# Minibinder mutations against the STAT5A SH2 domain

The target was the SH2 domain of human signal transducer and activator of transcription 5A (STAT5A).

Target sequence: WNDGAILGFVNKQQAHDLLINKPDGTFLLRFSDSEIGGITIAWKFDSPERNLWNLKPFTTRDFSIRSLADRLGDLSYLIYVFPDRPKDEVFSKYYTPV

Starting binder sequence: QSKDYYQRRYFRLFRRLFKNNPRTVKRQIKITKIFIKVLKREIRKNKLPKKSLEFIKFLLKNIKYDLFFLKIYYRKIKSA

This is the structural model for those sequences.
Amino acid sequence: WNDGAILGFVNKQQAHDLLINKPDGTFLLRFSDSEIGGITIAWKFDSPERNLWNLKPFTTRDFSIRSLADRLGDLSYLIYVFPDRPKDEVFSKYYTPV
Amino acid sequence: QSKDYYQRRYFRLFRRLFKNNPRTVKRQIKITKIFIKVLKREIRKNKLPKKSLEFIKFLLKNIKYDLFFLKIYYRKIKSA
């Protein structure tokens, strides 16, 4: 079993509440509120402007071009899967081999 | 026991997120079931690259655990 690496049941505000006190680079996957079947990434990064970020939803069309796992791997600013697991520990087995 | 370990972790998180509100948990159960249907449909289509399909199966497995523990939590807080 995976230790809660994916929190599909979390909305945008709940993601904020979970991530706000975590180290920068902590992220989670959740279901999109606006796109049926979409998955989005919420992540923590303290900046002068704000400390919580949401990426555009990934849709089923996006999966056919590049896997979601590979997209997560490409984003070097994503470091820890909520609550504290290194990104590559959870997802690297799903990356496309080089 | 691995079930009891995961149940305690899920329930700690659910209490933080849903604050023992049965209506909120029931709504989340409904949403979770919809995503399971979406992922099962993508698997049946079998049009994704191999690694993408493996990842979707991984997502589906995790979301099924989410649903399992949400249902248990709902029964617990509804009867309390």
């Amino acid at each position: 079993w995976n230790d809660g690496a994916i929190l599909g049941f979390v909305n945008k505000q709940q993601a904020h509440d979970l991530l706000i006190n975590k180290p920068d680079g902590t992220f989670l996957l959740r279901f999109s509120d606006s796109e049926i079947g979409g998955i989005t990434i919420a992540w923590k990064f303290d900046s002068p402007e704000r400390n919580l970020w949401n990426l555009k939803p990934f849709t089923t069309r996006d999966f056919s071009i590049r896997s979601l796992a590979d997209r997560l791997g490409d984003l070097s600013y994503l470091i820890y899967v909520f609550p504290d697991r290194p990104k590559d520990e959870v997802f690297s087995k799903y990356y496309t081999p080089v | 026991q691995s079930k009891d370990y995961y149940q305690r972790r899920y329930f700690r998180l659910f209490r933080r997120l849903f604050k023992n509100n049965p209506r909120t948990v029931k709504r989340q159960i409904k949403i979770t079931k919809i995503f399971i249907k979406v992922l099962k449909r993508e698997i049946r289509k079998n049009k994704l690259p191999k690694k993408s399909l493996e990842f979707i199966k991984f997502l589906l497995k995790n979301i099924k655990y989410d649903l399992f523990f949400l249902k248990i939590y709902y029964r617990k807080i509804k009867s309390a």

All structures and binding effects described here were predicted by computation, not measured.

## Leu48→Phe + Asn62→Glu

The first candidate changed the binder's loop residue Leu48 and helix 3 residue Asn62, whose contacts were unknown because the starting design could not be placed reliably. As a result of the pair, predicted affinity rose.

Binder Phe48 packed against target Phe63 and Ser64. Binder Glu62 touched target Asn2 and Ile6 and hydrogen-bonded to the former's backbone. Either could have helped settle the pose, and both were carried forward.

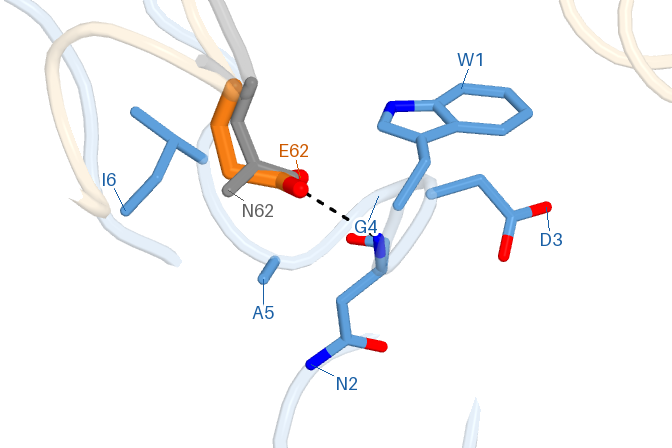
Asn62→Glu, with the old side chain gray, the new one orange and target Trp1 through Ile6 blue. Here and below, any dashes link polar atoms that lie close in one sampled model; the text follows the consensus of the predictions, so the two can differ.

## Glu62→Asn

This reversion removed the glutamate bonded to the backbone of target Asn2. Predicted binding showed little change, and the binder kept Glu62.

The asparagine lost the bond but still touched target Asn2 and Ile6. Since this candidate differed from the start only by Leu48→Phe, the aromatic loop residue probably accounted for most of the earlier gain.

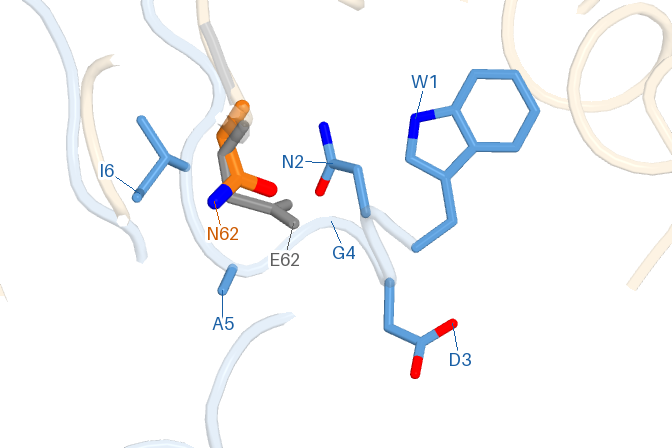
Glu62→Asn beside target Trp1 through Ile6.

## Leu17→Phe

In binder helix 1, Leu17 touched target Phe9, Gln14 and Leu18, and its backbone hydrogen-bonded to that glutamine. With phenylalanine here, engagement was predicted to be preserved, and leucine stayed.

The ring added target Val10 but the hydrogen bond disappeared, possibly an even trade.

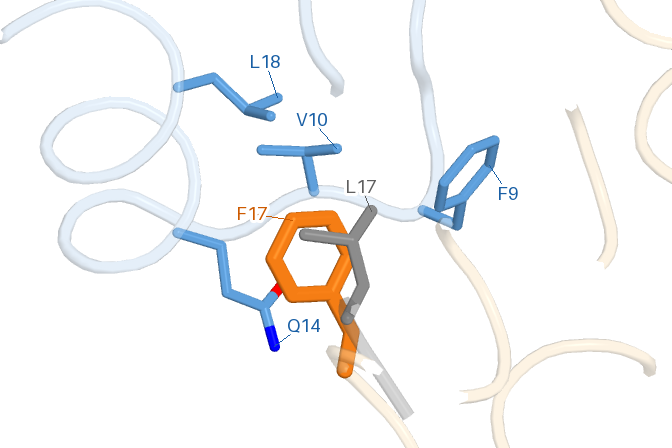
Leu17→Phe with target Phe9, Val10, Gln14 and Leu18.

## Tyr6→Ile

Tyr6, in binder helix 1, lay against target Trp1 and Asp3. The change to isoleucine slightly increased predicted affinity and was kept.

Binder Ile6 touched only target Trp1, which also gained a hydrogen bond from binder Tyr10. A nonpolar side chain may be a better partner for the indole ring here.

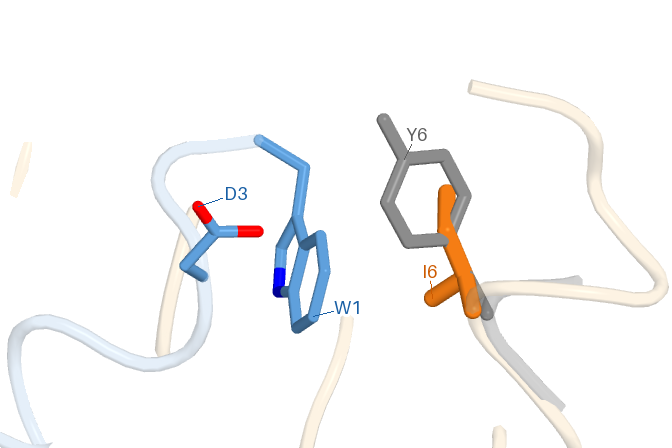
Tyr6→Ile with target Trp1 and Asp3.

## Arg9→Leu

One helical turn along, binder Arg9 also rested on target Trp1 and Asp3. The leucine candidate was predicted to be a worse binder and was dropped.

No reliable bound arrangement emerged. Leucine may have lacked the reach or flat surface needed to cover these target residues.

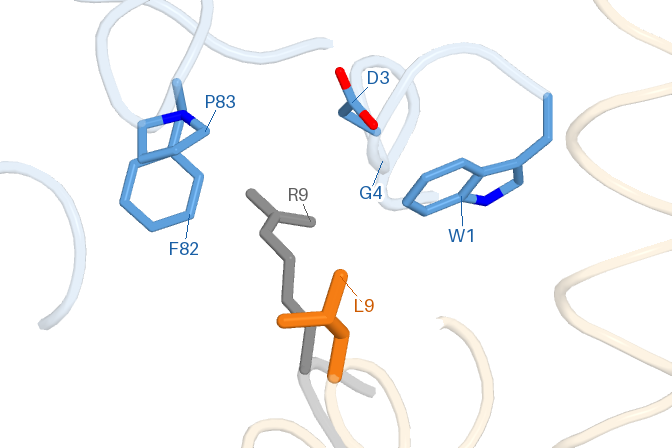
Arg9→Leu with target Trp1, Asp3, Gly4, Phe82 and Pro83.

## Lys51→Gln

Lys51, in binder helix 3, hydrogen-bonded to the backbone of target Lys93 and touched target Tyr94, Tyr95 and Pro97. Glutamine weakened predicted affinity and was not kept.

It added hydrogen bonds to the backbone of target Tyr94 and Tyr95, so local contacts did not explain the decline. The cost may have come elsewhere, including the lost bond between binder Tyr10 and target Trp1.

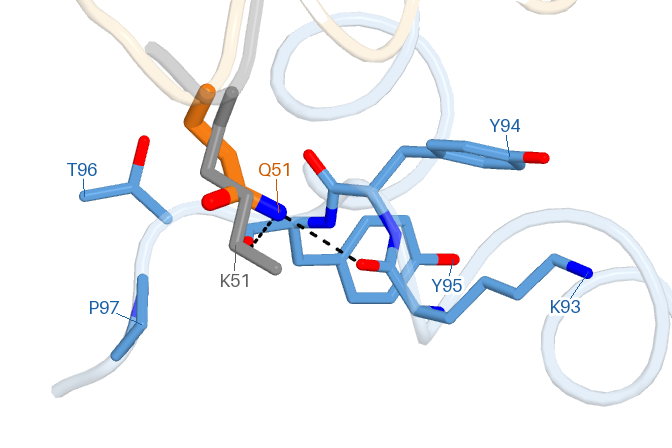
Lys51→Gln beside target Lys93 through Pro97.

## Arg9→Trp + Arg16→Thr + Lys51→Tyr

Three basic binder residues were replaced: Arg9 lay on target Trp1 and Asp3, Arg16 bonded to the backbone of target Asp17, and Lys51 to that of target Lys93. Together the mutations brought a slight gain in predicted affinity, giving the best design so far.

Binder Trp9 spread across target Trp1, Asp3, Gly4 and Leu7. Binder Thr16 made no lasting contact, while binder Tyr51 met target Thr96 and Pro97. The broad indole may have helped, but no mutation was tested alone.

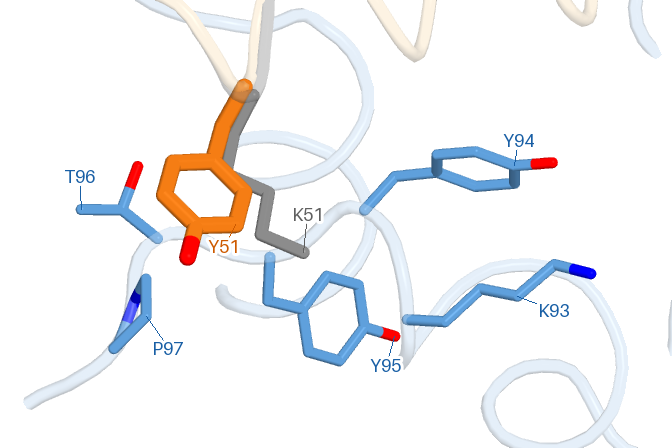
Lys51→Tyr beside target Lys93 through Pro97.

## Gln28→Leu

Gln28, in binder helix 2, leaned on target Phe9. The computed change in binding for leucine was negligible, and glutamine stayed.

Leucine touched the same ring, suggesting that extra hydrophobicity offered little here.

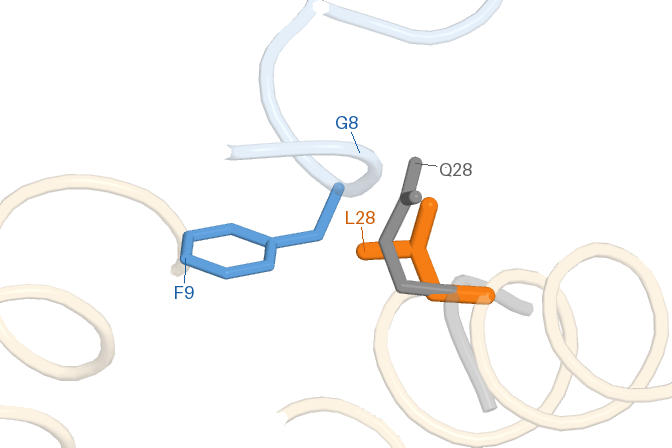
Gln28→Leu with target Gly8 and Phe9.

## Glu62→Asp

Binder Glu62 now touched target Trp1 and Asn2, still bonding to the latter's backbone. With aspartate, engagement was predicted to be severely impaired, and the candidate was dropped.

The binder could no longer be placed confidently. Length alone seemed an unlikely cause, because the similarly short asparagine had been tolerated earlier. A negative charge held closer to the helix may have been partly buried without a partner.

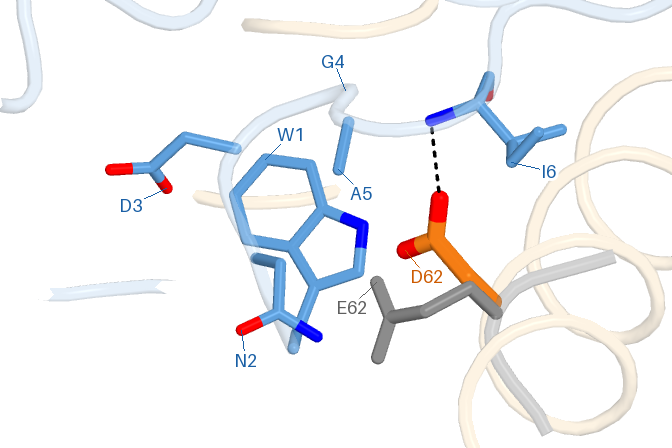
Glu62→Asp beside target Trp1 through Ile6.

## Ile6→Met

Binder Ile6 contacted only target Trp1. The change to methionine slightly increased predicted affinity and was carried forward.

Methionine kept that partner, binder Tyr5 joined it there, and binder Pro49 reached target Ser64. The flexible, unbranched side chain may have fitted the indole more closely.

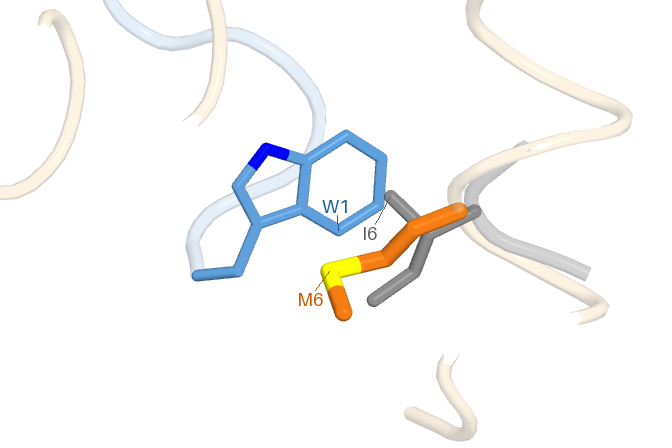
Ile6→Met with target Trp1.

## Phe48→Tyr

Phe48, in the binder's loop, sat against target Phe63. Tyrosine was predicted to be a neutral change and was not adopted.

It kept that contact, touched target Ser64 and hydrogen-bonded to the backbone of target Thr60. The shared ring probably mattered most, with the new bond perhaps only repaying the hydroxyl's removal from water.

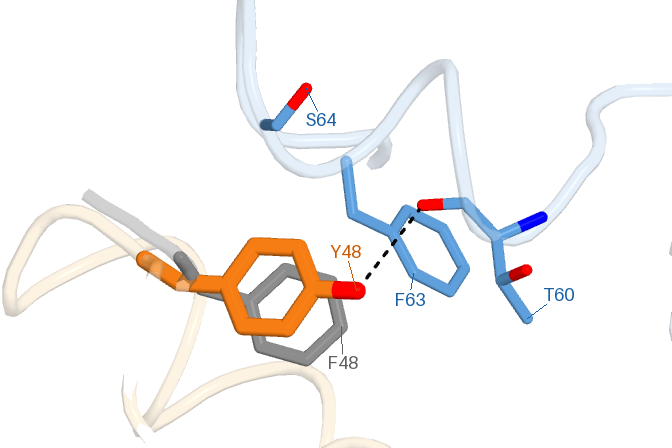
Phe48→Tyr with target Thr60, Phe63 and Ser64.

## Ile63→Phe

Ile63, in binder helix 3, packed against target Ile6 and Phe31. Phenylalanine weakened modelled affinity, so isoleucine stayed.

The ring additionally reached target Ile39, but binder Ser52 lost its hydrogen bond to the backbone of target Phe63. The extra bulk may have shifted the helix.

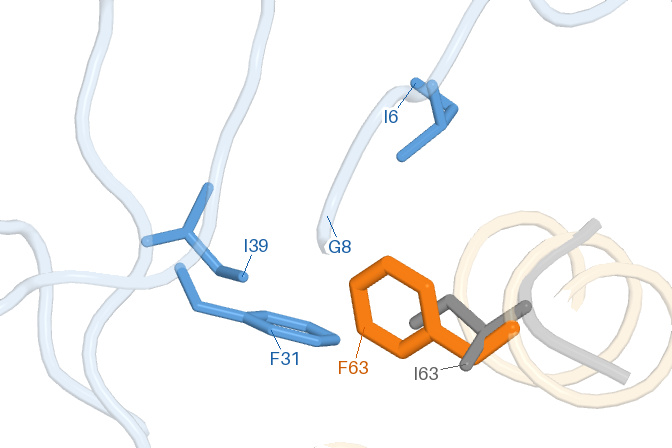
Ile63→Phe with target Ile6, Gly8, Phe31 and Ile39.

## Phe35→His

Phe35, in binder helix 2, touched target Phe31 and Gly37. As a result of the histidine mutation, predicted affinity rose, and this became the best design so far.

Histidine kept both partners, while binder Val38 reached target Gly37 and binder Glu62 reached target Ala5. A smaller, more polar ring may have better suited the exposed backbone of the target's glycine-containing loop.

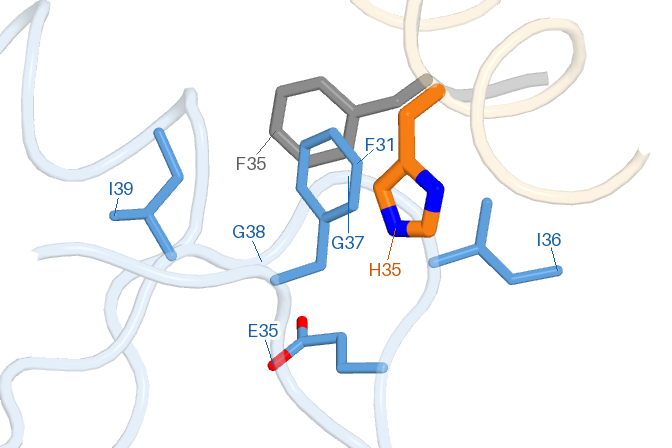
Phe35→His with target Phe31 and Glu35 through Ile39.

## Ile63→Thr

This candidate put a small polar residue where binder Ile63 bridged target Ile6 and Phe31. The predicted effect on binding was a decrease, and it was dropped.

Threonine retained only target Phe31. Given the phenylalanine result, this hydrophobic patch appeared to prefer a medium-sized aliphatic side chain.

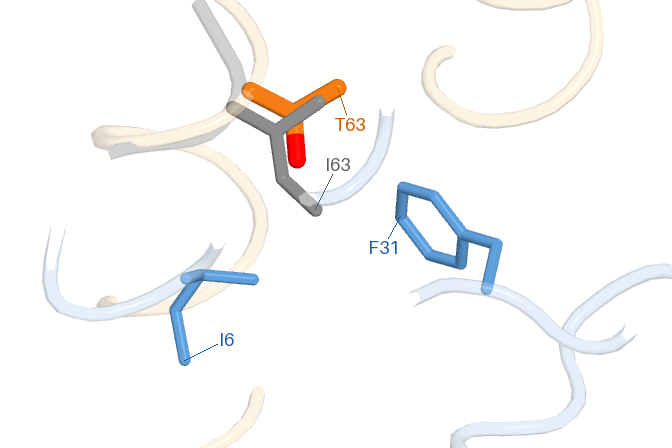
Ile63→Thr with target Ile6 and Phe31.

## Leu17→Phe + Lys61→Arg + Ile63→Thr

Binder Leu17 touched target Phe9, Gln14 and Leu18, binder Lys61 had no stable partner, and binder Ile63 touched target Ile6 and Phe31. With all three mutations, engagement was expected to be impaired, and none was kept.

Binder Phe17 lost target Phe9, binder Arg61 only grazed target Tyr94, and binder Thr63 again lost target Ile6. The threonine, unfavorable on its own, could have been enough to explain the decline.

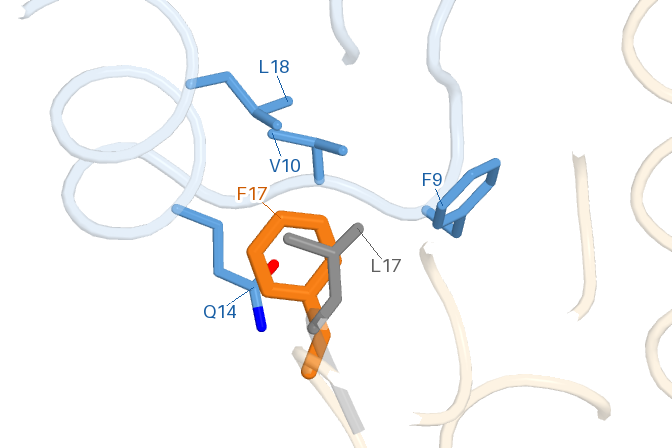
Leu17→Phe, one of the three mutations, with target Phe9, Val10, Gln14 and Leu18.

## Leu17→Phe

The single mutation was tried on the updated binder, where Leu17 still touched target Phe9, Gln14 and Leu18. It greatly decreased predicted affinity, and leucine stayed.

Phenylalanine kept those partners but lost the backbone hydrogen bond, and binder Leu13 lost target Leu7 and Leu18. The mutation had been neutral earlier, so intervening changes may have left less room for the ring. The contacts did not explain why the decline was milder in the triple mutant.

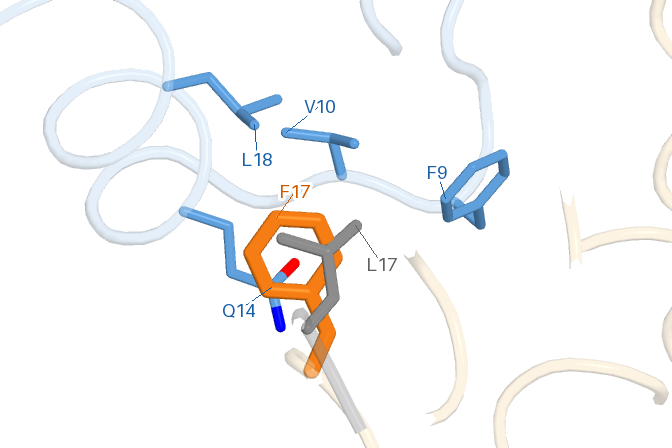
Leu17→Phe alone, with target Phe9, Val10, Gln14 and Leu18.

## Gln28→Tyr

Binder Gln28 was one of several residues around target Phe9. The tyrosine candidate was predicted to be a worse binder and was dropped.

Tyrosine kept that contact and hydrogen-bonded to target Asn11, but binder Tyr10 and Leu13 both lost target Phe9. The larger side chain may have crowded helix 1 away.

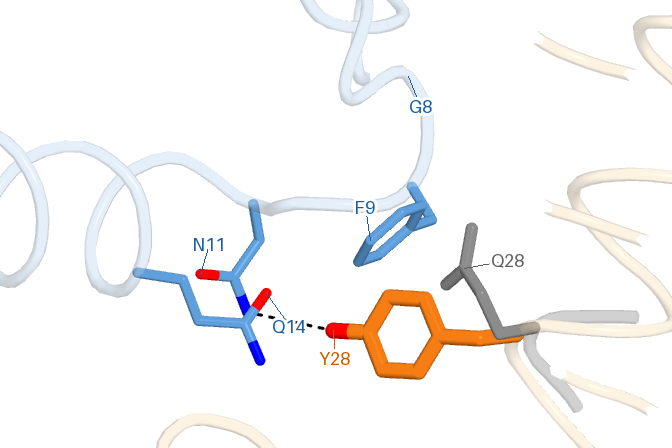
Gln28→Tyr with target Gly8, Phe9, Asn11 and Gln14.

## Final design and target preferences

The overall best design was the Phe35→His candidate, which also carried Tyr6→Met + Arg9→Trp + Arg16→Thr + Leu48→Phe + Lys51→Tyr + Asn62→Glu. It was predicted to bind far better than the start, with moderate confidence in its interface.

Final binder sequence: QSKDYMQRWYFRLFRTLFKNNPRTVKRQIKITKIHIKVLKREIRKNKFPKYSLEFIKFLLKEIKYDLFFLKIYYRKIKSA

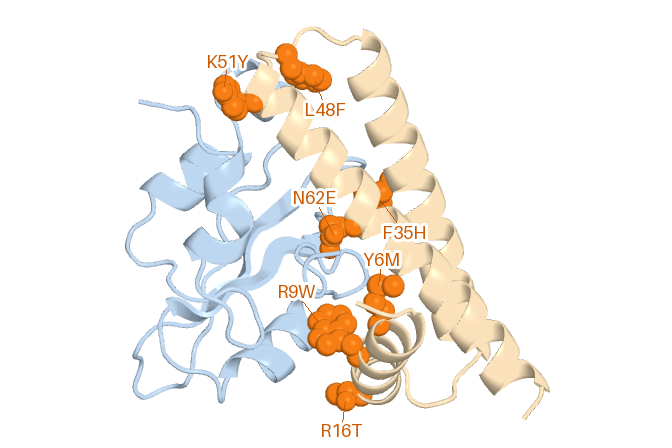
The final complex, with the target pale blue, the binder pale orange and side chains that differ from the start as orange spheres.

The predictions favored largely nonpolar coverage of target Trp1 and Phe9 by binder Met6, Trp9, Tyr10, Leu13, Phe14, Leu17 and Phe18. They also favored an aromatic ring at binder position 48 against target Phe63, histidine at binder 35 beside target Phe31 and Gly37, and isoleucine at binder 63 on target Ile6 and Phe31. Binder position 62 accepted glutamate or asparagine. Binder Phe55 and Phe58 covered target Phe91 and Tyr94, although neither was varied.

On the binder, the predictions disfavored leucine at 9, glutamine at 51, aspartate at 62, threonine at 63, and bulky rings at 28, 63 and, in the final background, 17. Added hydrogen bonds brought no predicted gain in several candidates that lost existing contacts elsewhere, so each mutation is best judged across the whole interface.